The target was the photosystem II reaction center Psb28 protein from Mesangiospermae.

Target sequence: MVLWERAAGWPARVVAMKPAIQFIQGTDEQTIPDVRLTKSRDGTNGVAIFEFDQPSVFDSSAELGDITGFYMIDEEGMLQTVDVSAKFVNGKPARVEAKYVMRTAGDWDRFMRFMERYSQANGLQFVKN

Starting minibinder sequence: QSPFDESFRRFLEFMKRLQEENPPENEEERMTDEEFEEMLRAAEESPGEFDFGGFRLRRAPPP

The predicted pose of the binder on its target:
Amino acid sequence: MVLWERAAGWPARVVAMKPAIQFIQGTDEQTIPDVRLTKSRDGTNGVAIFEFDQPSVFDSSAELGDITGFYMIDEEGMLQTVDVSAKFVNGKPARVEAKYVMRTAGDWDRFMRFMERYSQANGLQFVKN
Amino acid sequence: QSPFDESFRRFLEFMKRLQEENPPENEEERMTDEEFEEMLRAAEESPGEFDFGGFRLRRAPPP
Repeated sequence: MVLWERAAGWPARVVAMKPAIQFIQGTDEQTIPDVRLTKSRDGTNGVAIFEFDQPSVFDSSAELGDITGFYMIDEEGMLQTVDVSAKFVNGKPARVEAKYVMRTAGDWDRFMRFMERYSQANGLQFVKN
Repeated sequence: QSPFDESFRRFLEFMKRLQEENPPENEEERMTDEEFEEMLRAAEESPGEFDFGGFRLRRAPPP
């Protein structure tokens, strides 16, 4: 969020992007996912699989009912994928799964920086399954 | 050796740091150094598709 002109000549202070996950751009996801790491079948790519149980995006009505993607946002910008699917239980949406593919060491480095920032911003702890 | 292996090691080191900064009070939920090393070894020895299994992130209780 940047409000330069509306702030009536406030000094140029960059508002750092708060680390966030979104399914619809502009709406922060409030639930914390489970994360799995896997290799692709040929062993050449890393894949992060995020699973959200009853994500807050499901609390939105028809205006926000369509998931447009999976977005990981921080001060460096946005990482995104469209490999997102909802899972239904008894005809009701229950979970969302997102898959993010990392093809290079650079992709991993960028993903790692997001995960560190996201974890710090949300005060997260790792728990063994 | 895959470039993937180095990236996995760094991710496991991140998980280890997160646990050290905010350890779960329940010892059964904590991974040992030996368990971290075993996960890395399993990933390096896999000839193809490999799944580390899941780990859970959750908000730490306030201090």

All the structures here were computed, and every effect on binding was judged from those models rather than measured.

Round one changed the binder by F11L+M31Q+F55V. F11 had rested against the target's L37, W108 and M112, and M31 against F126 and K128. F55 had paired its backbone with target V35 and touched F126. Set against the baseline, our best design so far, this variant was predicted to be a much weaker binder. It could not be placed reliably on the target. Shrinking two aromatic side chains may have hollowed out the hydrophobic interface, though no single mutation could be blamed.

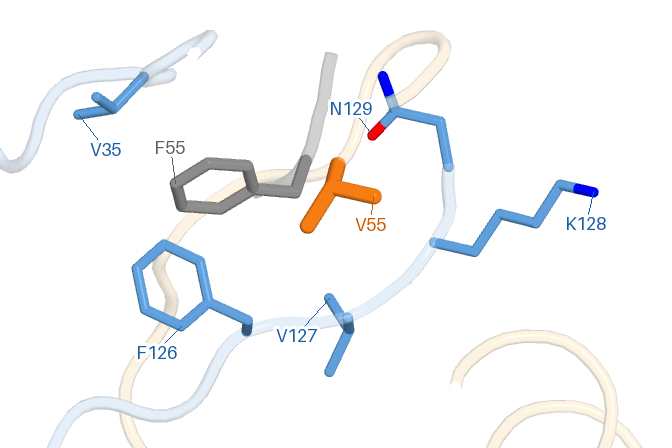
F55V, with the old side chain gray, the new one orange, and target residues including V35 and F126 blue. Dashes in these pictures mark polar contacts in a single prediction; the discussion ignores those that don't recur across predictions.

Let's talk about round two, R58W. This arginine, on the binder's second strand, had hydrogen-bonded to target Q125 through both backbone and side chain, and had leaned on V127. The mutation hurt predicted binding. Tryptophan kept the backbone bond and the V127 contact but lost its side-chain hold on Q125, suggesting that a flexible hydrogen-bond donor suited this spot better than a rigid ring.

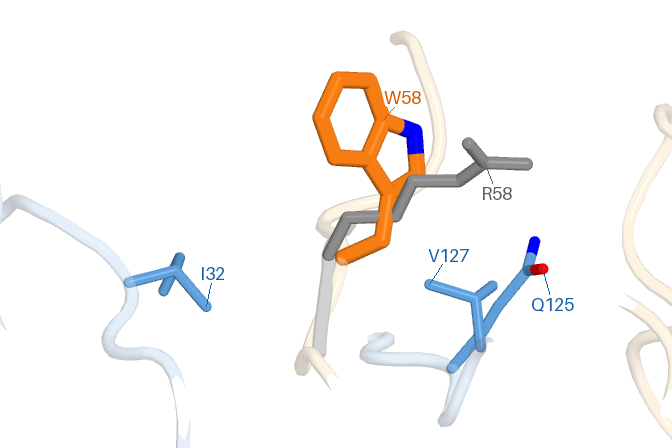
R58W beside target I32, Q125 and V127.

Round three tried F14W in the binder's first helix, where phenylalanine had faced the target's helical M112, M115 and E116. The binder with F14W came out as a stronger predicted hit and became the baseline. Tryptophan lay against M115 and E116, while binder R10 picked up M112. The broader ring probably covered this helical surface more fully.

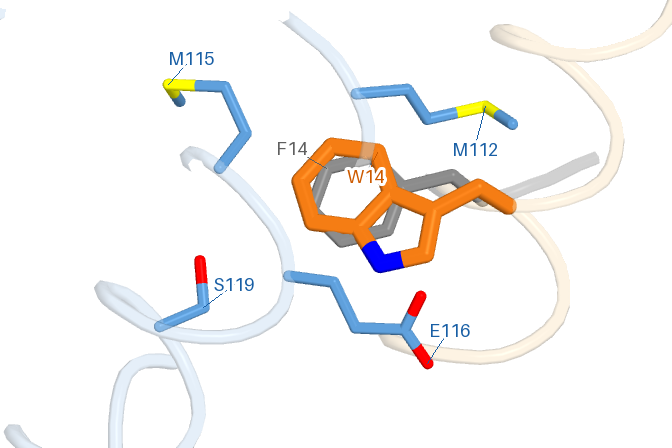
F14W with target M112, M115, E116 and S119.

Round four brought G54K to the binder's first strand, where glycine had offered a backbone hydrogen bond to target N129. Versus the baseline, G54K was expected to bind about equally well, so it was set aside. Lysine kept that bond, touched R36 and formed salt bridges with target D34 and E51. Perhaps the cost of pulling these charges from water offset their attraction.

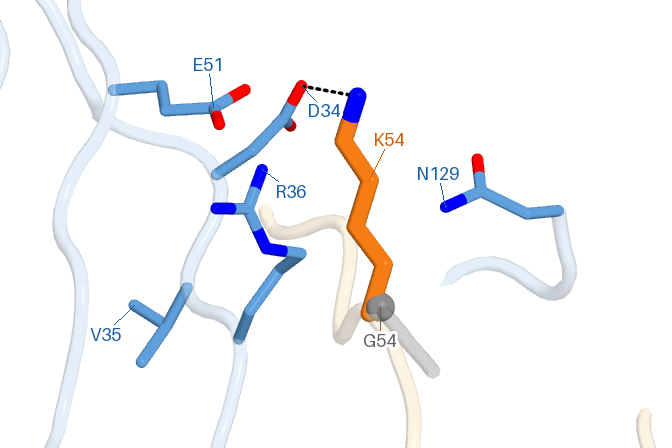
G54K among target D34, R36, E51 and N129.

Round five combined E28A+E49S+L57V+R58M. The loop residues E28 and E49 had grazed target K128 and touched R41, respectively. On the second strand, L57 had met L124 and F126, and R58 had held Q125 and V127. The computed effect on binding was detrimental. A28 stayed peripheral, S49 only brushed the target, V57 lost F126, and M58 lost both hydrogen bonds to Q125. A loosened second strand would fit round two, although the four mutations could not be separated.

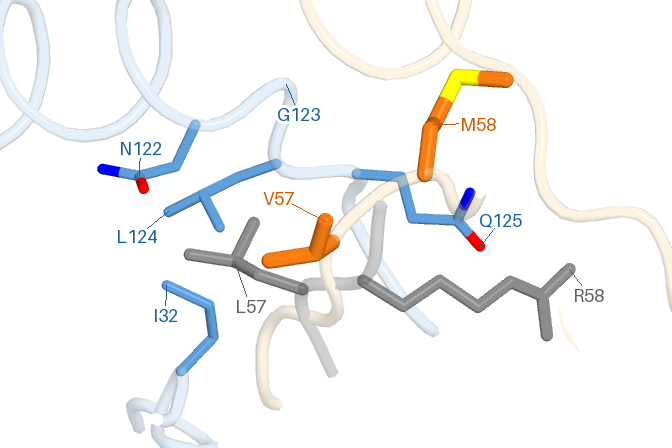
L57V+R58M near target L124 and Q125, with the old binder laid onto the new pose.

Round six was L18V+E29T+G48W+E49V. Binder L18 had contacted target S119 and F126, while E29 had touched V127 and bonded to the K128 backbone. G48 had skimmed the stretch from K39 to R41, and E49 had met R41. Carrying these mutations, the modelled complex appeared far less stable than the baseline. V18 lost S119, T29 kept the backbone bond, W48 found no lasting partner, and V49 moved to T38. Replacing a loop glycine and a charge with hydrophobic residues may have contributed, but the contacts did not explain so large a drop.

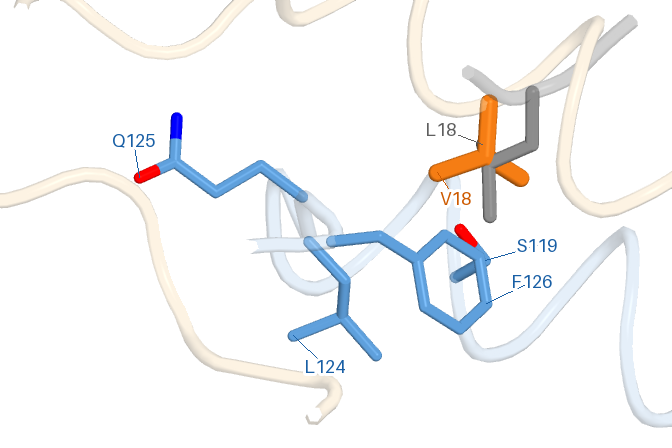
L18V with target S119, L124, Q125 and F126.

Round seven made M31Y+E35D+E49D. Binder M31 had lain against target F126 and K128, E35 had formed a salt bridge with K128, and E49 had touched R41. Set against the baseline, this variant was a stronger predicted binder, and all three mutations were carried forward. Y31 and D35 both leaned on K128, with the salt bridge intact. D49 reached S40 and gained both a salt bridge and a hydrogen bond to R41. Shorter acids may have positioned their charges better, but the credit belonged to the group.

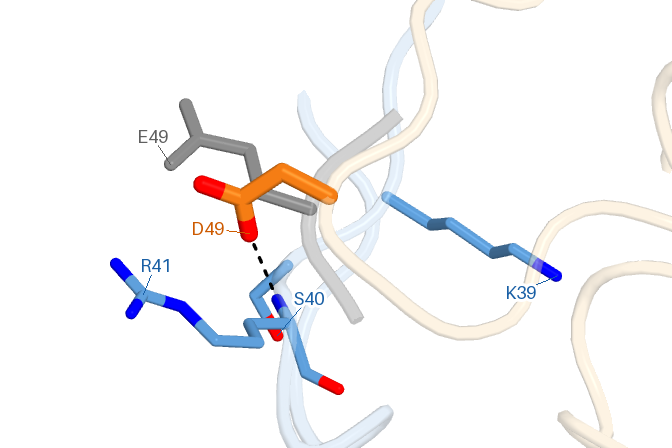
E49D beside target K39, S40 and R41.

For round eight, let's talk about F4S, near the start of the binder's first helix. The ring had sat among target T44, N45, G46, R103, T104 and W108. The mutation left predicted binding essentially unchanged and was not kept. Serine gave up that pocket but touched K39 and hydrogen-bonded to the backbone of G43 and N45. These polar contacts apparently made up for the missing ring.

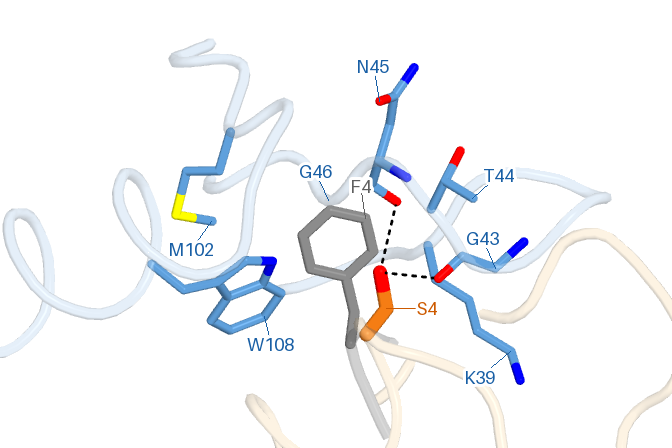
F4S with target K39, G43, N45 and W108.

Round nine returned to G54K. In the current baseline, this glycine only brushed target V35 and R36. The binder with G54K was now a stronger predicted hit and took over as the baseline. Lysine again formed salt bridges with target D34 and E51, a plausible source of the gain. Since those bridges had also appeared in round four, their value seemed to depend on the rest of the binder, in a way the contacts left unclear.

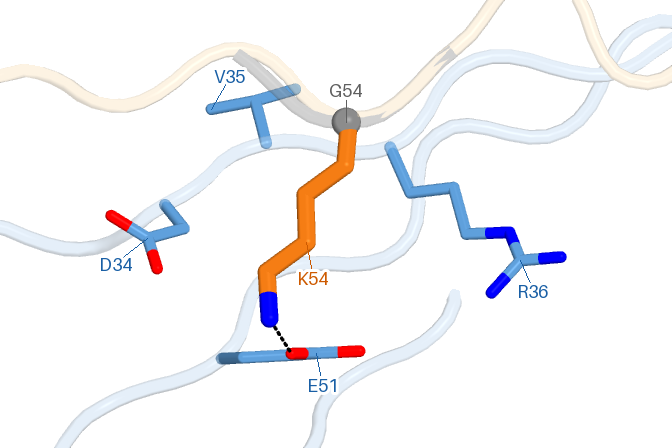
G54K with target D34, V35, R36 and E51.

Round ten tested R30L in a binder loop, where arginine had only grazed target K128. Versus the baseline, R30L was predicted to bind about equally well, and it was not adopted. Leucine was just as distant, although binder N22 gained a hydrogen bond to the backbone of target L124. Position 30 was probably too peripheral for its charge to matter much.

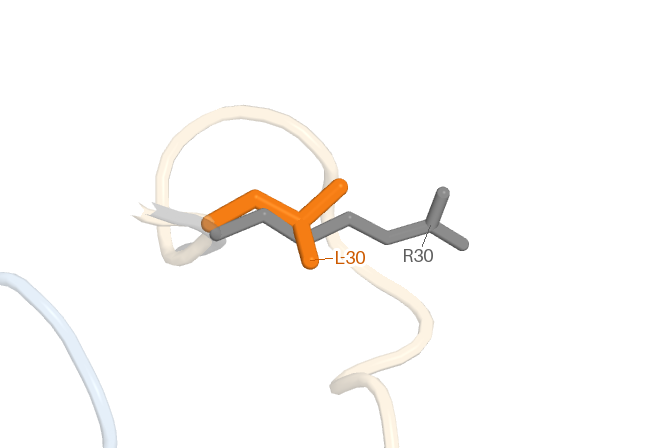
R30L, with no target residue close enough to draw.

Round eleven placed L40E in the binder's second helix, where leucine had no persistent contact with the target. The computed effect on binding was neutral, and the baseline stood. Glutamate found no partner either, which likely explained the tolerance. Elsewhere, binder R17 and N22 gained bonds to target E116 and L124 without evident benefit.

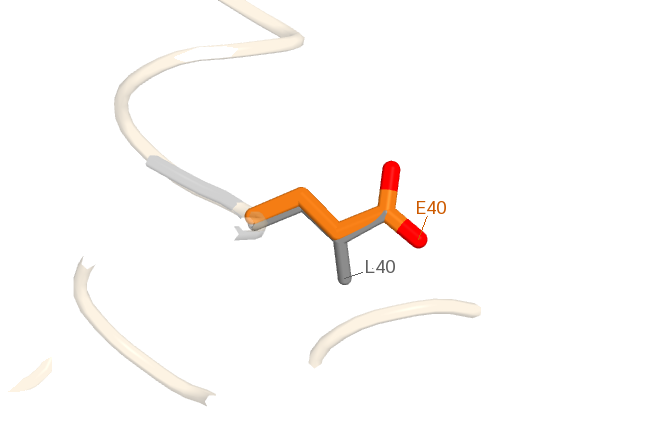
L40E, with no target residue near enough to show.

Round twelve altered the binder's first strand with D51A+G53T+F55H. D51 had formed a salt bridge with target R36. G53 and F55 had paired with the backbone of L37 and V35, and the F55 ring had met L37 and F126. Carrying these mutations, the predicted complex appeared far less stable, and the variant was rejected. No dependable binding pose emerged. The lost charge, crowding at the glycine, or a polar ring in a hydrophobic site could each have disrupted strand pairing.

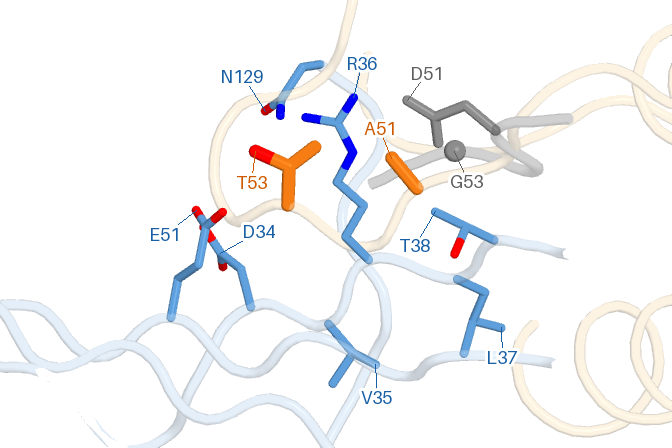
D51A+G53T near target R36, L37 and T38, with the variant laid onto the earlier design's pose.

Round thirteen joined S2E+R30L+P47D+K54H. Binder S2 and R30 had brushed target K39 and K128, P47 had stayed clear, and K54 had bridged to D34 and E51. Set against the baseline, the variant was predicted to be a stronger binder, so all four were kept. H54 touched and hydrogen-bonded to D34, while E2, L30 and D47 made little or no contact. Elsewhere, binder F8 gained target W108, and D49 bonded to the D42 backbone. R30L alone had been neutral, so the gain probably involved the other three, but none was isolated.

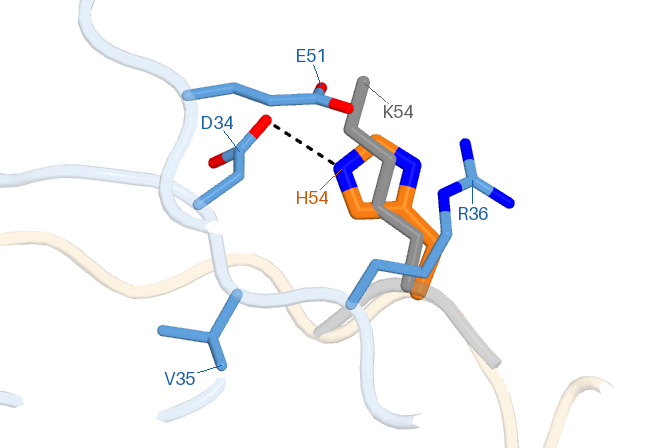
K54H with target D34, V35, R36 and E51.

Next, let's talk about E29S, round fourteen. This loop glutamate had rested on target V127 and bonded to K128 backbone to backbone. The mutation hurt predicted binding and was dropped. Serine preserved both contacts, but binder R58 traded its side-chain hold on target Q125 for a salt bridge with D34. The harm may therefore have been indirect, with E29 normally helping to orient that arginine.

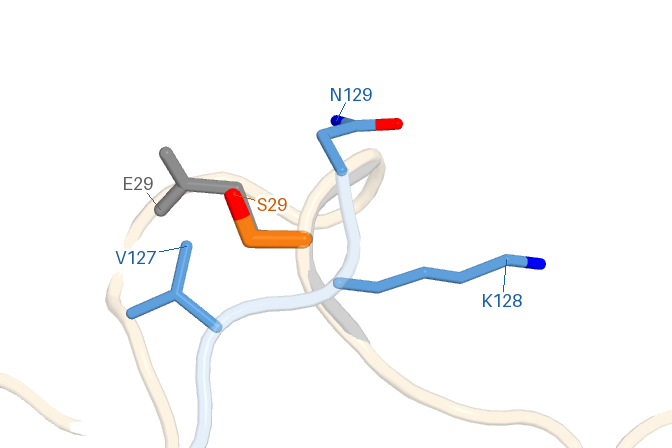
E29S beside target V127, K128 and N129.

Round fifteen tried L18Y in the binder's first helix, where leucine had nestled against target F126. The binder with L18Y was a much weaker predicted hit than the baseline. Tyrosine kept F126, reached Q120 and hydrogen-bonded to the backbone of S119 and L124. However, binder F11 lost F126, F4 lost T104, and S7 lost its bond to W108. The bulky ring may have won its own contacts by shifting the whole helix.

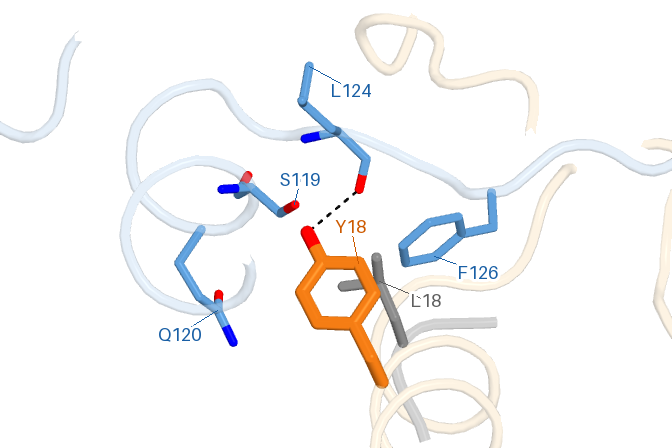
L18Y among target S119, Q120, L124 and F126.

Round sixteen combined F8P+L18K+E28M. Binder F8 had contacted target L37 and W108, L18 had met F126, and E28 had skimmed K128. Versus the baseline, the variant was predicted to bind worse and was not kept. P8 exchanged its hydrophobic partners for K39, and M28 stayed peripheral. K18 retained F126 and added polar bonds to E116, S119 and Q120, while binder W14 lost S119. Proline could have distorted the helix, and lysine may have fitted less snugly than leucine, but their effects were entangled.

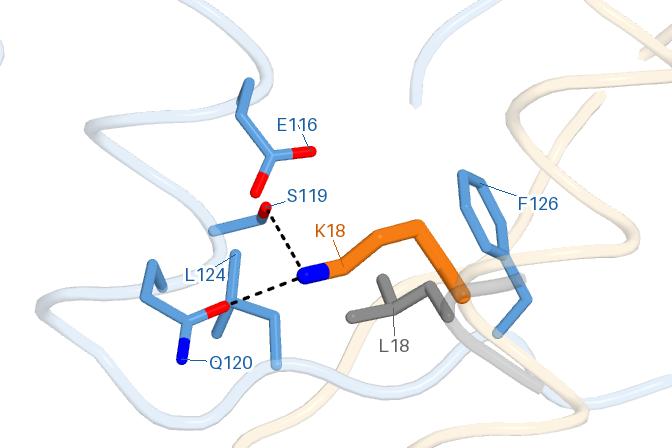
L18K with target E116, S119, Q120 and F126.

The best design overall was the baseline from round thirteen, with a confidently modelled interface and predicted binding far better than the start. It carried S2E+F14W+R30L+M31Y+E35D+P47D+E49D+G54H.

Final sequence: QEPFDESFRRFLEWMKRLQEENPPENEEELYTDEDFEEMLRAAEESDGDFDFGHFRLRRAPPP

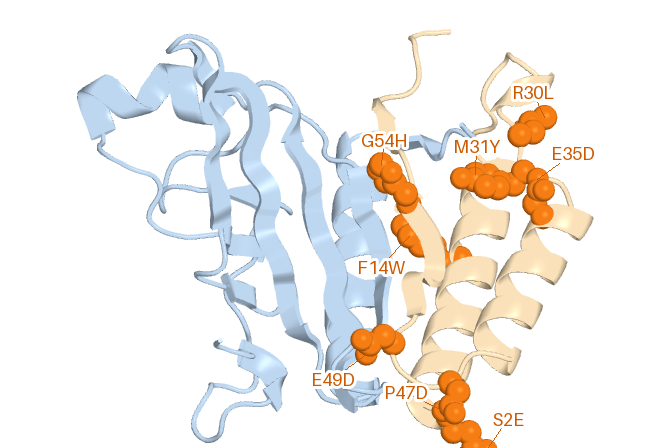
The final complex, with the target pale blue, the binder pale orange, and side chains that differ from the start as orange spheres.

So what did this target want? The predictions favored a hydrophobic face, built from binder F8, F11, W14, M15, L18, F52, F55 and L57, over target L37, W108, M112, M115, L124 and F126. Position 14 preferred the larger tryptophan, whereas no variant replacing leucine 18 matched the baseline.

They also favored two strands paired with the target's backbone, one along V35 to K39 and the other along G123 to V127, with binder R58 holding Q125 and E29 left in place. Around the rim, the best model had aspartates at 35, 49 and 51 near target K128, R41 and R36, and a hydrogen-bond donor at 54, histidine or earlier lysine, facing D34. Binder positions 4, 30 and 40 tolerated the changes tried.

The models argued against tyrosine at 18, tryptophan at 58 and serine at 29. On the less certain evidence of combined mutations, they also disfavored proline within the first helix, smaller or polar replacements for F11 and F55, and disturbing D51 and G53.